The target was 2'-deoxynucleoside 5'-phosphate N-hydrolase 1.

Target sequence: MKMIYMNIYIAHSTEFDYKKELYDLIRQSGFNLEHKFILPHENSDEKFSSKEFFKNGCDLVIAEISYASTGMGIELGWANMFDIPIVCIYKKGSVLSRSLEEVCGEMIEYDNDIENVINKLLVNF

Starting nanobody, numbered sequentially along the chain: QVQLVESGGGLVQVGGSLRLSCVVSGSISSKDDVGWYRQAPGKRREMVADIINGEFIEYAGSVKGRFTISRDNAKKTSYLQMNNVKPEDTGVYYCRLFSRDNYWGQGTQVTVSS

Computed backbone of the complex, before any changes:
């Protein structure tokens, strides 16, 4: 028997249509119920308490880093300090900050297939 | 082996209340995550409420302020108190346990009628 469930935080910028491009894809995926996905803006406009979640509940952070975000950068810094694994995904052609190299344990490029990329990283994790 | 059994579903009028219970058989930890999910006809199963690591509680936006999740570790039971129910709350409600593995109950029907 393998331990296959995880509590997974999805970090991202608010500078794109993340509900359509990220949240809907995850919720409609075949892997949505194989793990617990925390989508921080799905259920409330209030700030999600990510620091507290990273302290004692989070198994993995998947960060969509195509768009710059101070808030996401702070969250990734917290996750890194709590030794939470961080996998970063980004759109082909994105210009990425070099500081992300210190917090992303893995950086994965995607084209138009973000669902497949997330599925593959979960299978390999 | 772990089994989850939901109870308390049924017919409830709009604006009414209903309390769902989920009894876990088998070995569990107070740190295991427990949750309630629901599936309406023609829709995907969605999260209603979770208790993560025994402490962090999350609600779906559509139920926040109306529903309350709780647990009784001594009875190995989780509860979903549903208040001020709406027609969109109609569906099959499943309890979920995140332990060493991912366990689901068989579901209990909740039908909200006007």
């Amino acid at each position: 028997m393998k331990m296959i469930y995880m509590n997974i935080y999805i970090a991202h910028s608010t500078e794109f249509d993340y509900k359509k491009e990220l949240y809907d894809l995850i919720r409609q995926s075949g892997f949505n119920l194989e793990h617990k996905f925390i989508l921080p803006h799905e259920n409330s406009d209030e700030k999600f308490s990510s620091k507290e979640f990273f302290k004692n509940g989070c198994d993995l952070v998947i960060a969509e880093i195509s768009y710059a975000s101070t808030g996401m950068g702070i969250e990734l810094g917290w996750a890194n300090m709590f030794d939470i694994p961080i996998v970063c995904i980004y759109k082909k052609g994105s210009v990425l900050s070099r500081s992300l190299e210190e917090v992303c344990g893995e950086m994965i490029e995607y084209d138009n297939d973000i669902e497949n990329v997330i599925n593959k990283l979960l299978v390999n994790f | 082996q772990v089994q989850l059994v939901e109870s308390g579903g049924g017919l409830v009028q709009v604006g009414g209340s209903l309390r769902l219970s989920c009894v876990v058989s088998g070995s569990i930890s107070s740190k295991d995550d427990v949750g309630w999910y629901r599936q309406a006809p023609g829709k995907r199963r969605e999260m209603v409420a979770d208790i993560i690591n025994g402490e962090f509680i999350e609600y779906a936006g559509s139920v926040k302020g109306r529903f309350t999740i709780s647990r009784d570790n001594a009875k190995k039971t989780s509860y979903l108190q549903m208040n001020n129910v709406k027609p969109e709350d109609t569906g099959v409600y499943y309890c979920r346990l995140f332990s060493r593995d991912n366990y689901w109950g068989q579901g209990t029907q909740v039908t909200v009628s006007s």

Every structure and binding outcome here is a computed prediction, with no affinity measurements behind it.

## Candidate 1: F98->E

We began in the binder's CDR3, where F98 rested against Y5 in a target loop. With F98->E, the candidate ranked about level with the starting design, which stayed in place. Glutamate still lay against Y5 and added a hydrogen bond to it, while the binder's D50 and R96 gained packing with the target's K36 and Y5, respectively. An aromatic ring was apparently dispensable here, though a new polar bond brought no net gain.

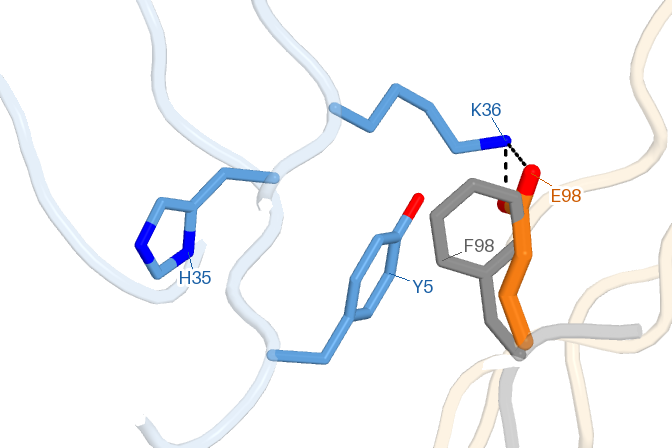
F98->E near the target's Y5, H35 and K36, with the old side chain in gray, the new one in orange and target residues in blue. The close-ups each come from a single predicted structure, whose polar contacts are dashed; the discussion ignores those that don't recur across predictions.

## Candidate 2: S99->V

Next door in CDR3, S99 only grazed the target's Y5. S99->V was predicted to destabilize the complex and was dropped. The model found no convincing placement for this candidate, so there were no new contacts to read. Valine branches close to the backbone and might have constrained the loop, but that is conjecture.

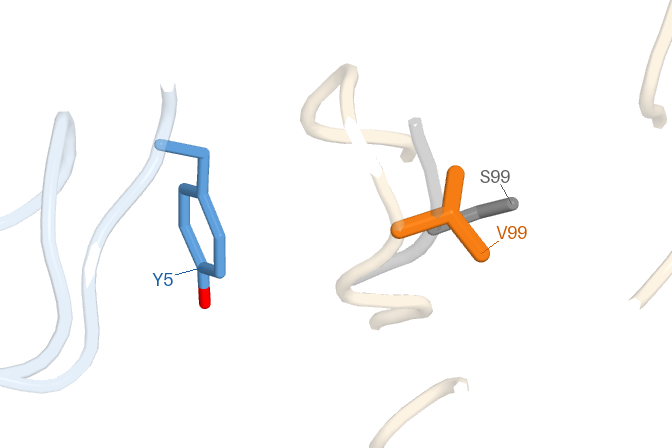
S99->V beside the target's Y5.

## Candidate 3: F98->Y

F98->Y added a hydroxyl to the CDR3 ring that leaned on the target's Y5. Predicted binding was essentially unchanged, and phenylalanine stayed. Tyrosine made the same contact with Y5, which suggests that the ring did the same job and the hydroxyl added little.

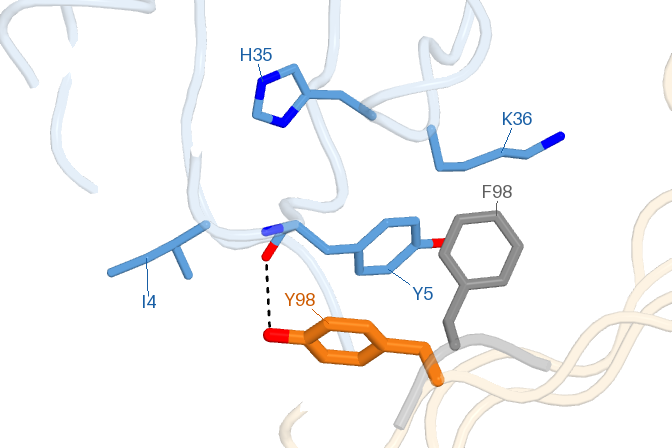
F98->Y with the target's I4, Y5, H35 and K36.

## Candidate 4: D33->N + D50->R

This candidate changed two binder aspartates that met target strands. D33 in CDR1 hydrogen-bonded to N7, and D50 in CDR2 formed a salt bridge with K36. The pair ranked lower and was set aside. No reliable bound arrangement emerged. Putting a positive arginine opposite a positive lysine was the obvious suspect, although this candidate could not separate the two mutations.

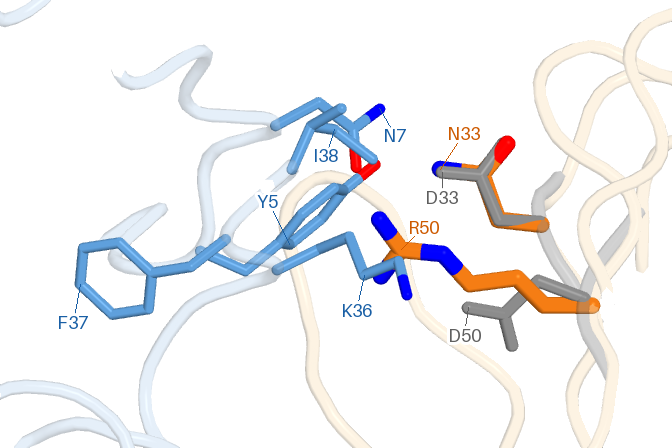
D33->N + D50->R laid onto the earlier design's pose, with target residues including N7, K36 and I38.

## Candidate 5: D50->N

D50->N kept roughly the size of the CDR2 aspartate that paired with the target's K36, but removed its charge. By the model, this candidate was less likely to bind, so D50 remained. Again the binder could not be placed with confidence. Since even a close neutral analogue fared poorly, the negative charge facing K36 probably mattered in itself.

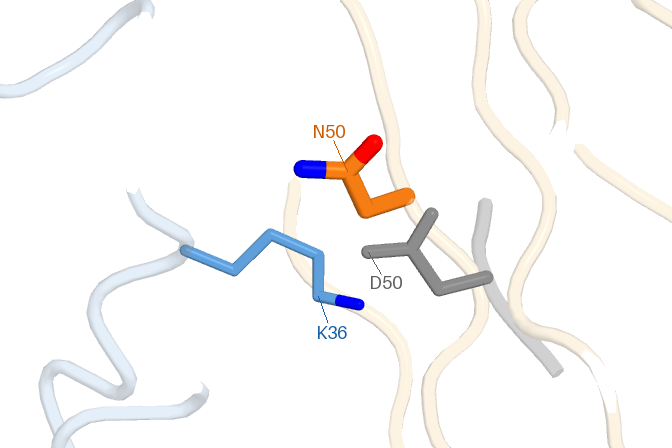
D50->N opposite the target's K36.

## Candidate 6: F56->I

Farther along CDR2, the binder's F56 lay against the target's F48. F56->I was expected to hurt binding and was not kept. The predicted complex was too uncertain to inspect. Isoleucine is hydrophobic too, but it may have lacked the reach and flat face needed to meet an aromatic partner.

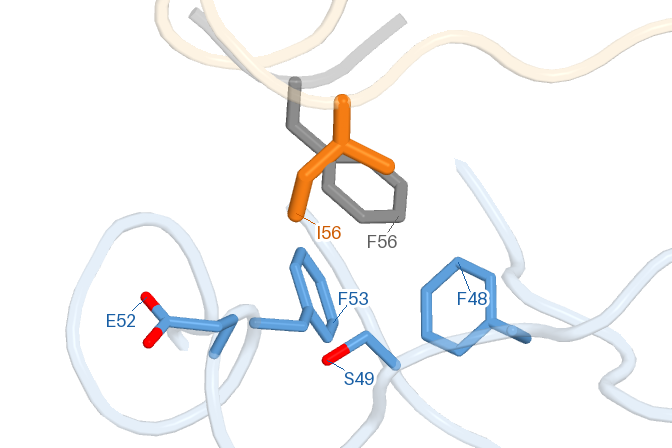
F56->I near the target's F48, S49, E52 and F53.

## Candidate 7: F98->Y + N102->G

Both mutations fell in CDR3, where F98 contacted the target's Y5 and N102 brushed L33 and E34 in a target helix. The ranking hardly moved, and we stayed with the starting design. Y98 retained the Y5 contact, while G102 had no lasting partner. As F98->Y alone had been neutral, the asparagine side chain seemed to contribute little.

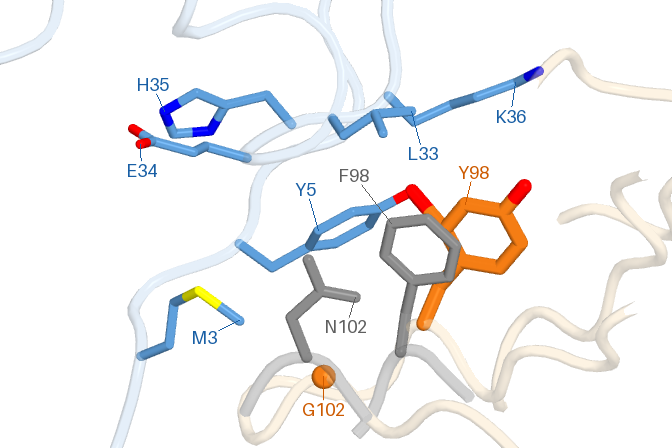
F98->Y + N102->G with target residues including Y5, L33 and E34.

## Candidate 8: F56->L

F56->L put a different aliphatic side chain in place of the CDR2 ring that touched the target's F48. This candidate ranked lower and was discarded. Like the isoleucine version, it gave no trustworthy docked structure. Together, they suggested that position 56 needed the size or shape of a ring as well as hydrophobicity.

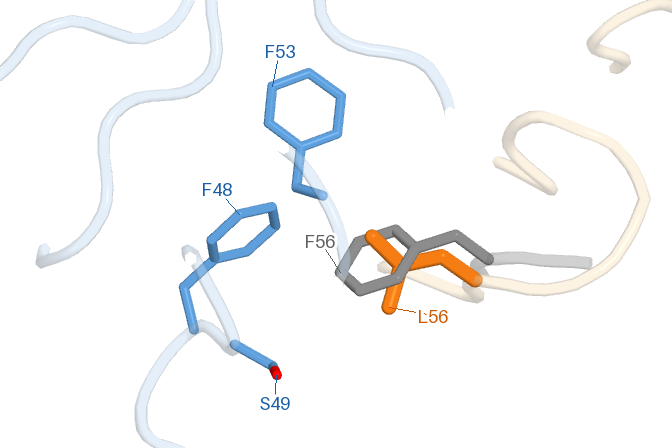
F56->L near the target's F48, S49 and F53.

## Candidate 9: D33->N + N53->A

In CDR1, D33 hydrogen-bonded to the target's N7. In CDR2, N53 sat against N56 on a target helix and hydrogen-bonded to its backbone. Together, the mutations were predicted to stabilize the complex, and this became the best design so far.

N33 preserved the bond to N7, while A53 only skimmed N56 and G57. Elsewhere, the binder's F56 left the target's F48 and picked up E52, the binder's I52 lost the target's F53, and R96 gained packing and a hydrogen bond with Y5. A neutral amide may have been cheaper to bury than a charge, or alanine may have let CDR2 settle differently. Neither mutation could claim the credit alone.

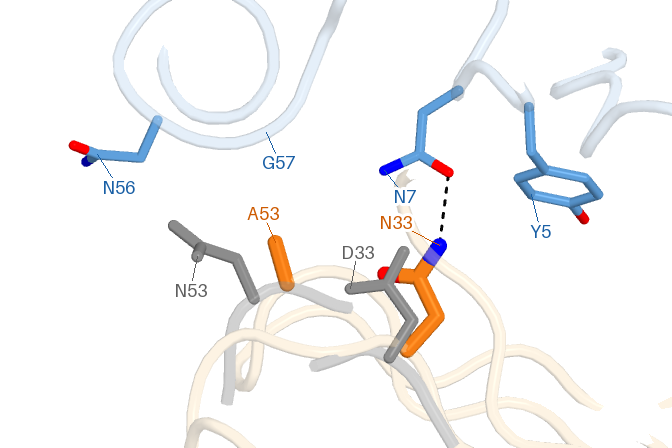
D33->N + N53->A with the target's Y5, N7, N56 and G57.

## Candidate 10: I52->M

The binder's I52, in CDR2, packed against the target's K36, a lysine whose hydrocarbon stem offers a nonpolar surface. I52->M left the candidate less likely to bind, by the model, than the best design so far, so isoleucine stayed. Methionine reached the target's I38 and F53 as well as K36, so lost contact was not the explanation. Perhaps the compact, branched isoleucine supported the loop better.

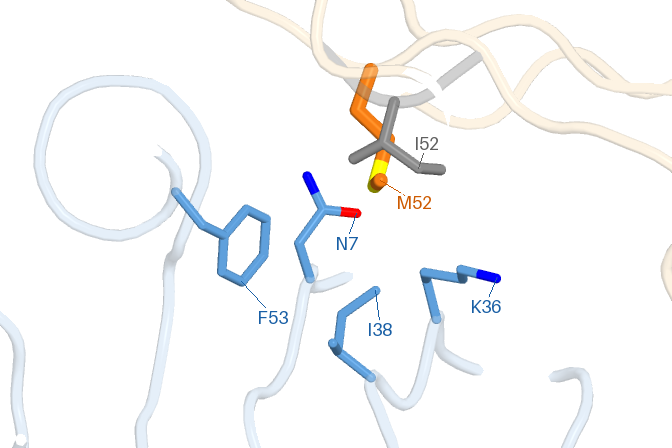
I52->M among the target's N7, K36, I38 and F53.

## Candidate 11: A53->I + F56->L

Here two CDR2 residues changed: A53, in faint contact with the target's N56 and G57, and F56, which lay on the target's E52 and F53. The combination was expected to hurt and went no further. I53 pressed against the target's F53, N56 and G57, while L56 kept F53 but lost E52. Given the earlier result for F56->L, the missing ring was a plausible cause, and the effect of A53->I remained unresolved.

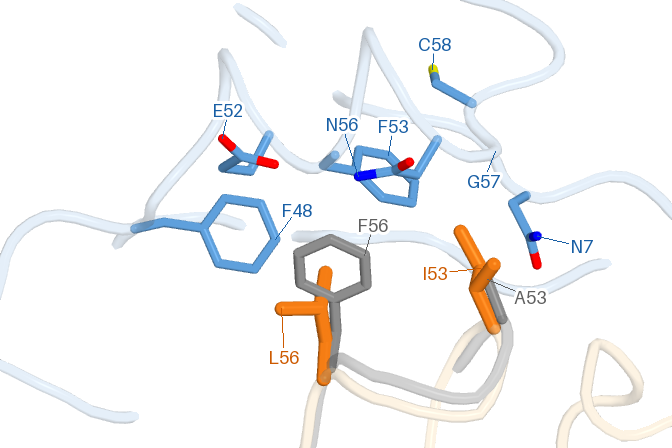
A53->I + F56->L with target residues including E52, F53, N56 and G57.

## Candidate 12: V34->I

V34->I slightly enlarged a CDR1 residue that had no consistent contact with the target. The candidate ranked higher and took over as the best design so far. I34 had no steady target contact either. However, the binder's D50 now packed against K36 and its F56 regained the target's F48, while R96 lost its contacts with Y5. The benefit was probably indirect, perhaps through internal packing that adjusted the binding loops.

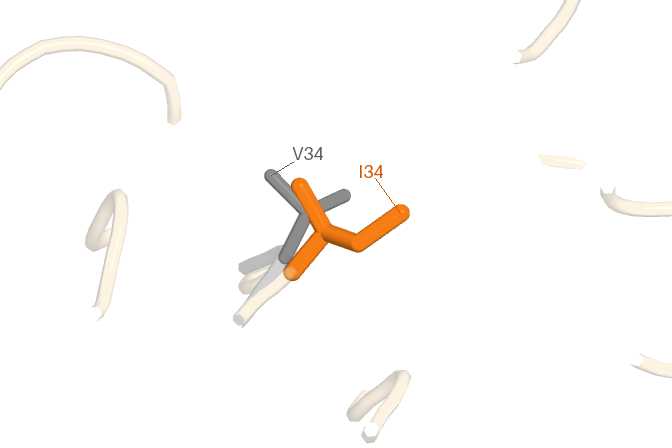
V34->I, with no target residue close enough to be drawn.

## Candidate 13: K31->R + F98->W

K31 in CDR1 lightly touched the target's N56, and F98 in CDR3 still rested on Y5. Enlarging both was predicted to destabilize the complex, and neither change was retained. R31 hydrogen-bonded to the N56 backbone, and W98 spread across Y5, H35 and K36. Meanwhile, the binder lost D50's packing on K36, F56's contact with F48 and Y59's backbone bond to N43. The added bulk may have displaced these contacts, though we could not tell which mutation was responsible.

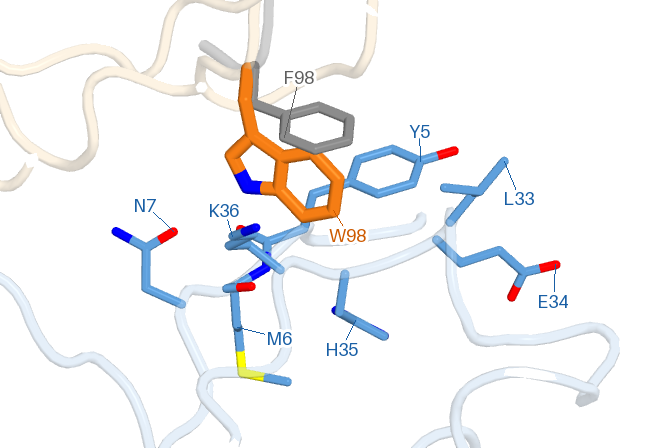
F98->W with target residues including Y5, H35 and K36.

## Candidate 14: N102->G

In the best design so far, CDR3's N102 hydrogen-bonded to the backbone of the target's L33. N102->G made no appreciable difference to predicted binding, so asparagine was left in place. Glycine gave up that contact, but the framework's W104 came to rest on L33. That packing may have offset the loss, or the bond may have been worth little.

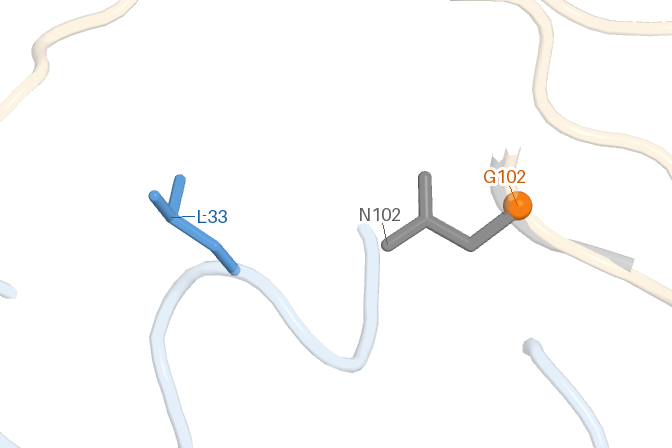
N102->G beside the target's L33.

## Candidate 15: I52->L

I52->L merely moved a branch in the CDR2 side chain that lay along the target's K36. The candidate ranked far lower and was rejected. Leucine touched K36 and I38, the binder's R96 regained Y5, and its D101 formed a salt bridge with the target's K2. Yet D50 no longer packed on K36, and F56 lost F48. Since the two side chains are the same size, shape was the likely issue.

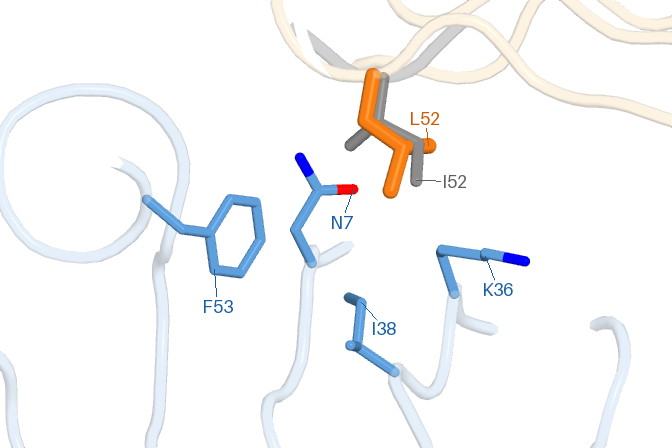
I52->L among the target's N7, K36, I38 and F53.

## Candidate 16: I52->Y

I52->Y placed a large aromatic side chain at the same CDR2 site against the target's K36. This was expected to hurt binding severely, and I52 again stayed. Tyrosine contacted the target's K36, I38 and F53, and the salt bridge from the binder's D101 to K2 appeared again. Those contacts did not explain the drop. Methionine, leucine and tyrosine all lack isoleucine's branch next to the backbone, which may have helped hold CDR2 in shape.

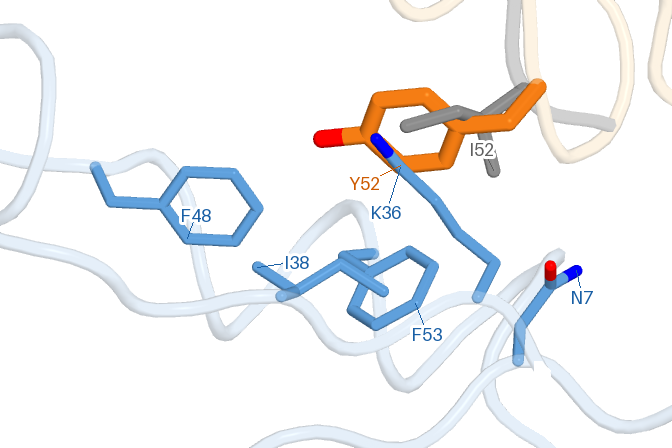
I52->Y with target residues including K36, I38, F48 and F53.

## Candidate 17: K31->S + D101->P

K31 in CDR1 made only glancing contact with the target's N56, and D101 in CDR3 had no regular partner. The model judged this candidate less likely to bind, and we kept neither mutation. Neither new residue engaged the target steadily. The binder's R100 gained packing on M3 and Y5, and its E58 moved away from the like-charged E42, but Y37 lost L33 and D50 lost its packing on K36. Proline may have reshaped CDR3, although the serine could also have contributed.

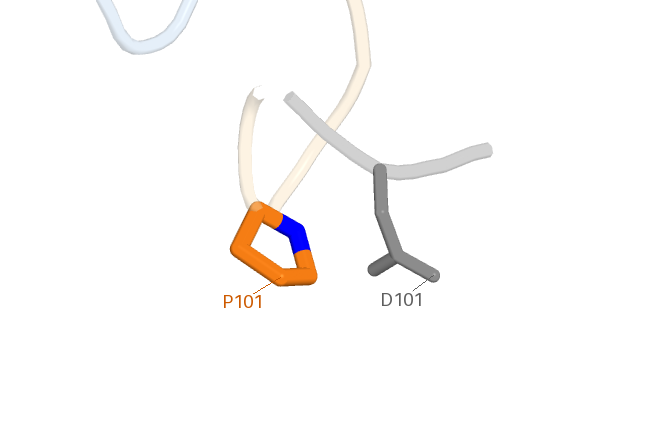
D101->P, with the old binder laid onto the new pose and no target residue close enough to be drawn.

## Candidate 18: F98->M

F98->M replaced the CDR3 ring on the target's Y5 with a flexible, nonpolar chain. The mutation was expected to help, making this the new best design so far. M98 kept Y5 and extended to M6, H35 and K36. The binder's R96 gained a hydrogen bond to the H35 backbone and W104 packed on L33, though Y59's backbone bond to N43 disappeared. Methionine plausibly followed this surface better than rigid rings could, without bringing glutamate's charge.

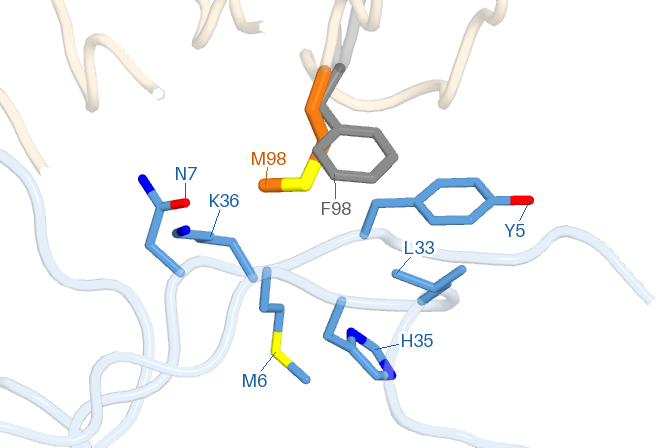
F98->M with target residues including Y5, M6, H35 and K36.

## Candidate 19: N33->D + E58->L

N33 in CDR1 hydrogen-bonded to the target's N7. E58 in CDR2 formed a salt bridge with K36 and a hydrogen bond with N43, but also sat near the like-charged E42. Changing both ranked lower, so both were left as they were. D33 kept the N7 bond, while L58 traded the polar contacts for packing on the target's F48. The binder's R96 gained packing on L33, and M98 lost M6. Giving up a salt bridge probably cost more than relieving the repulsion saved, but the restored charge at position 33 may have shared the blame.

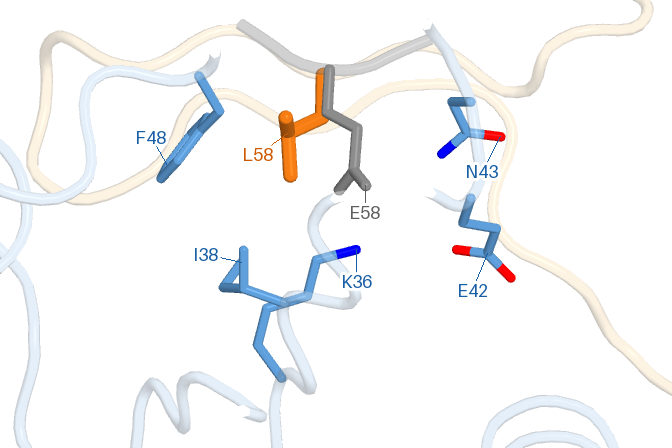
N33->D + E58->L, showing E58->L with the target's K36, I38, E42, N43 and F48.

## The resulting design

The best design overall was candidate 18, carrying D33->N + V34->I + N53->A + F98->M. It ranked far higher than the start, and its interface was predicted with confidence.

Final sequence: QVQLVESGGGLVQVGGSLRLSCVVSGSISSKDNIGWYRQAPGKRREMVADIIAGEFIEYAGSVKGRFTISRDNAKKTSYLQMNNVKPEDTGVYYCRLMSRDNYWGQGTQVTVSS

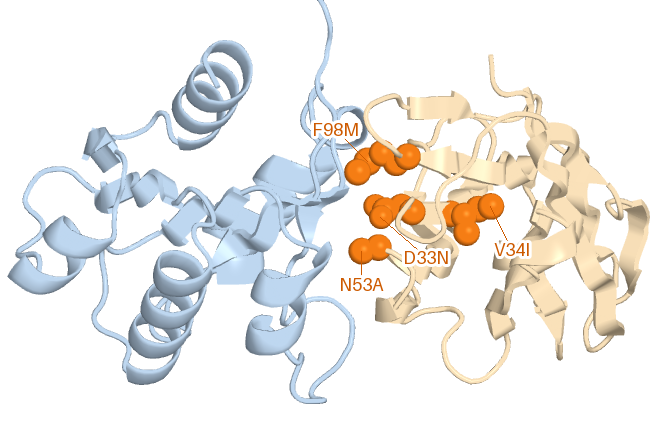
The whole final complex, with the target in pale blue, the binder in pale orange and side chains that differ from the start as orange spheres.

## What the predictions favored

The predicted interface centered on the target's K36. It favored a negative charge at binder position 50, isoleucine at 52 and probably an acid at 58. At position 56, it favored phenylalanine against the target's E52 and F53. At 98, flexible, nonpolar methionine ranked best, spanning Y5, M6, H35 and K36.

Isoleucine at 34 seemed to help indirectly, and asparagine at 33 with alanine at 53 was favored as a pair. Around this core, the binder's Y37, R45 and W104 packed on L33, R96 bonded to the backbone of L33 and H35, and K64 paired with E46, although none of these binder residues was varied.

The predictions argued against neutralizing or reversing D50, putting isoleucine or leucine at 56, replacing I52 with methionine, leucine or tyrosine, and putting valine at 99. Added contacts alone were a poor guide: the favored designs kept the charge and shape complementarity around K36 intact.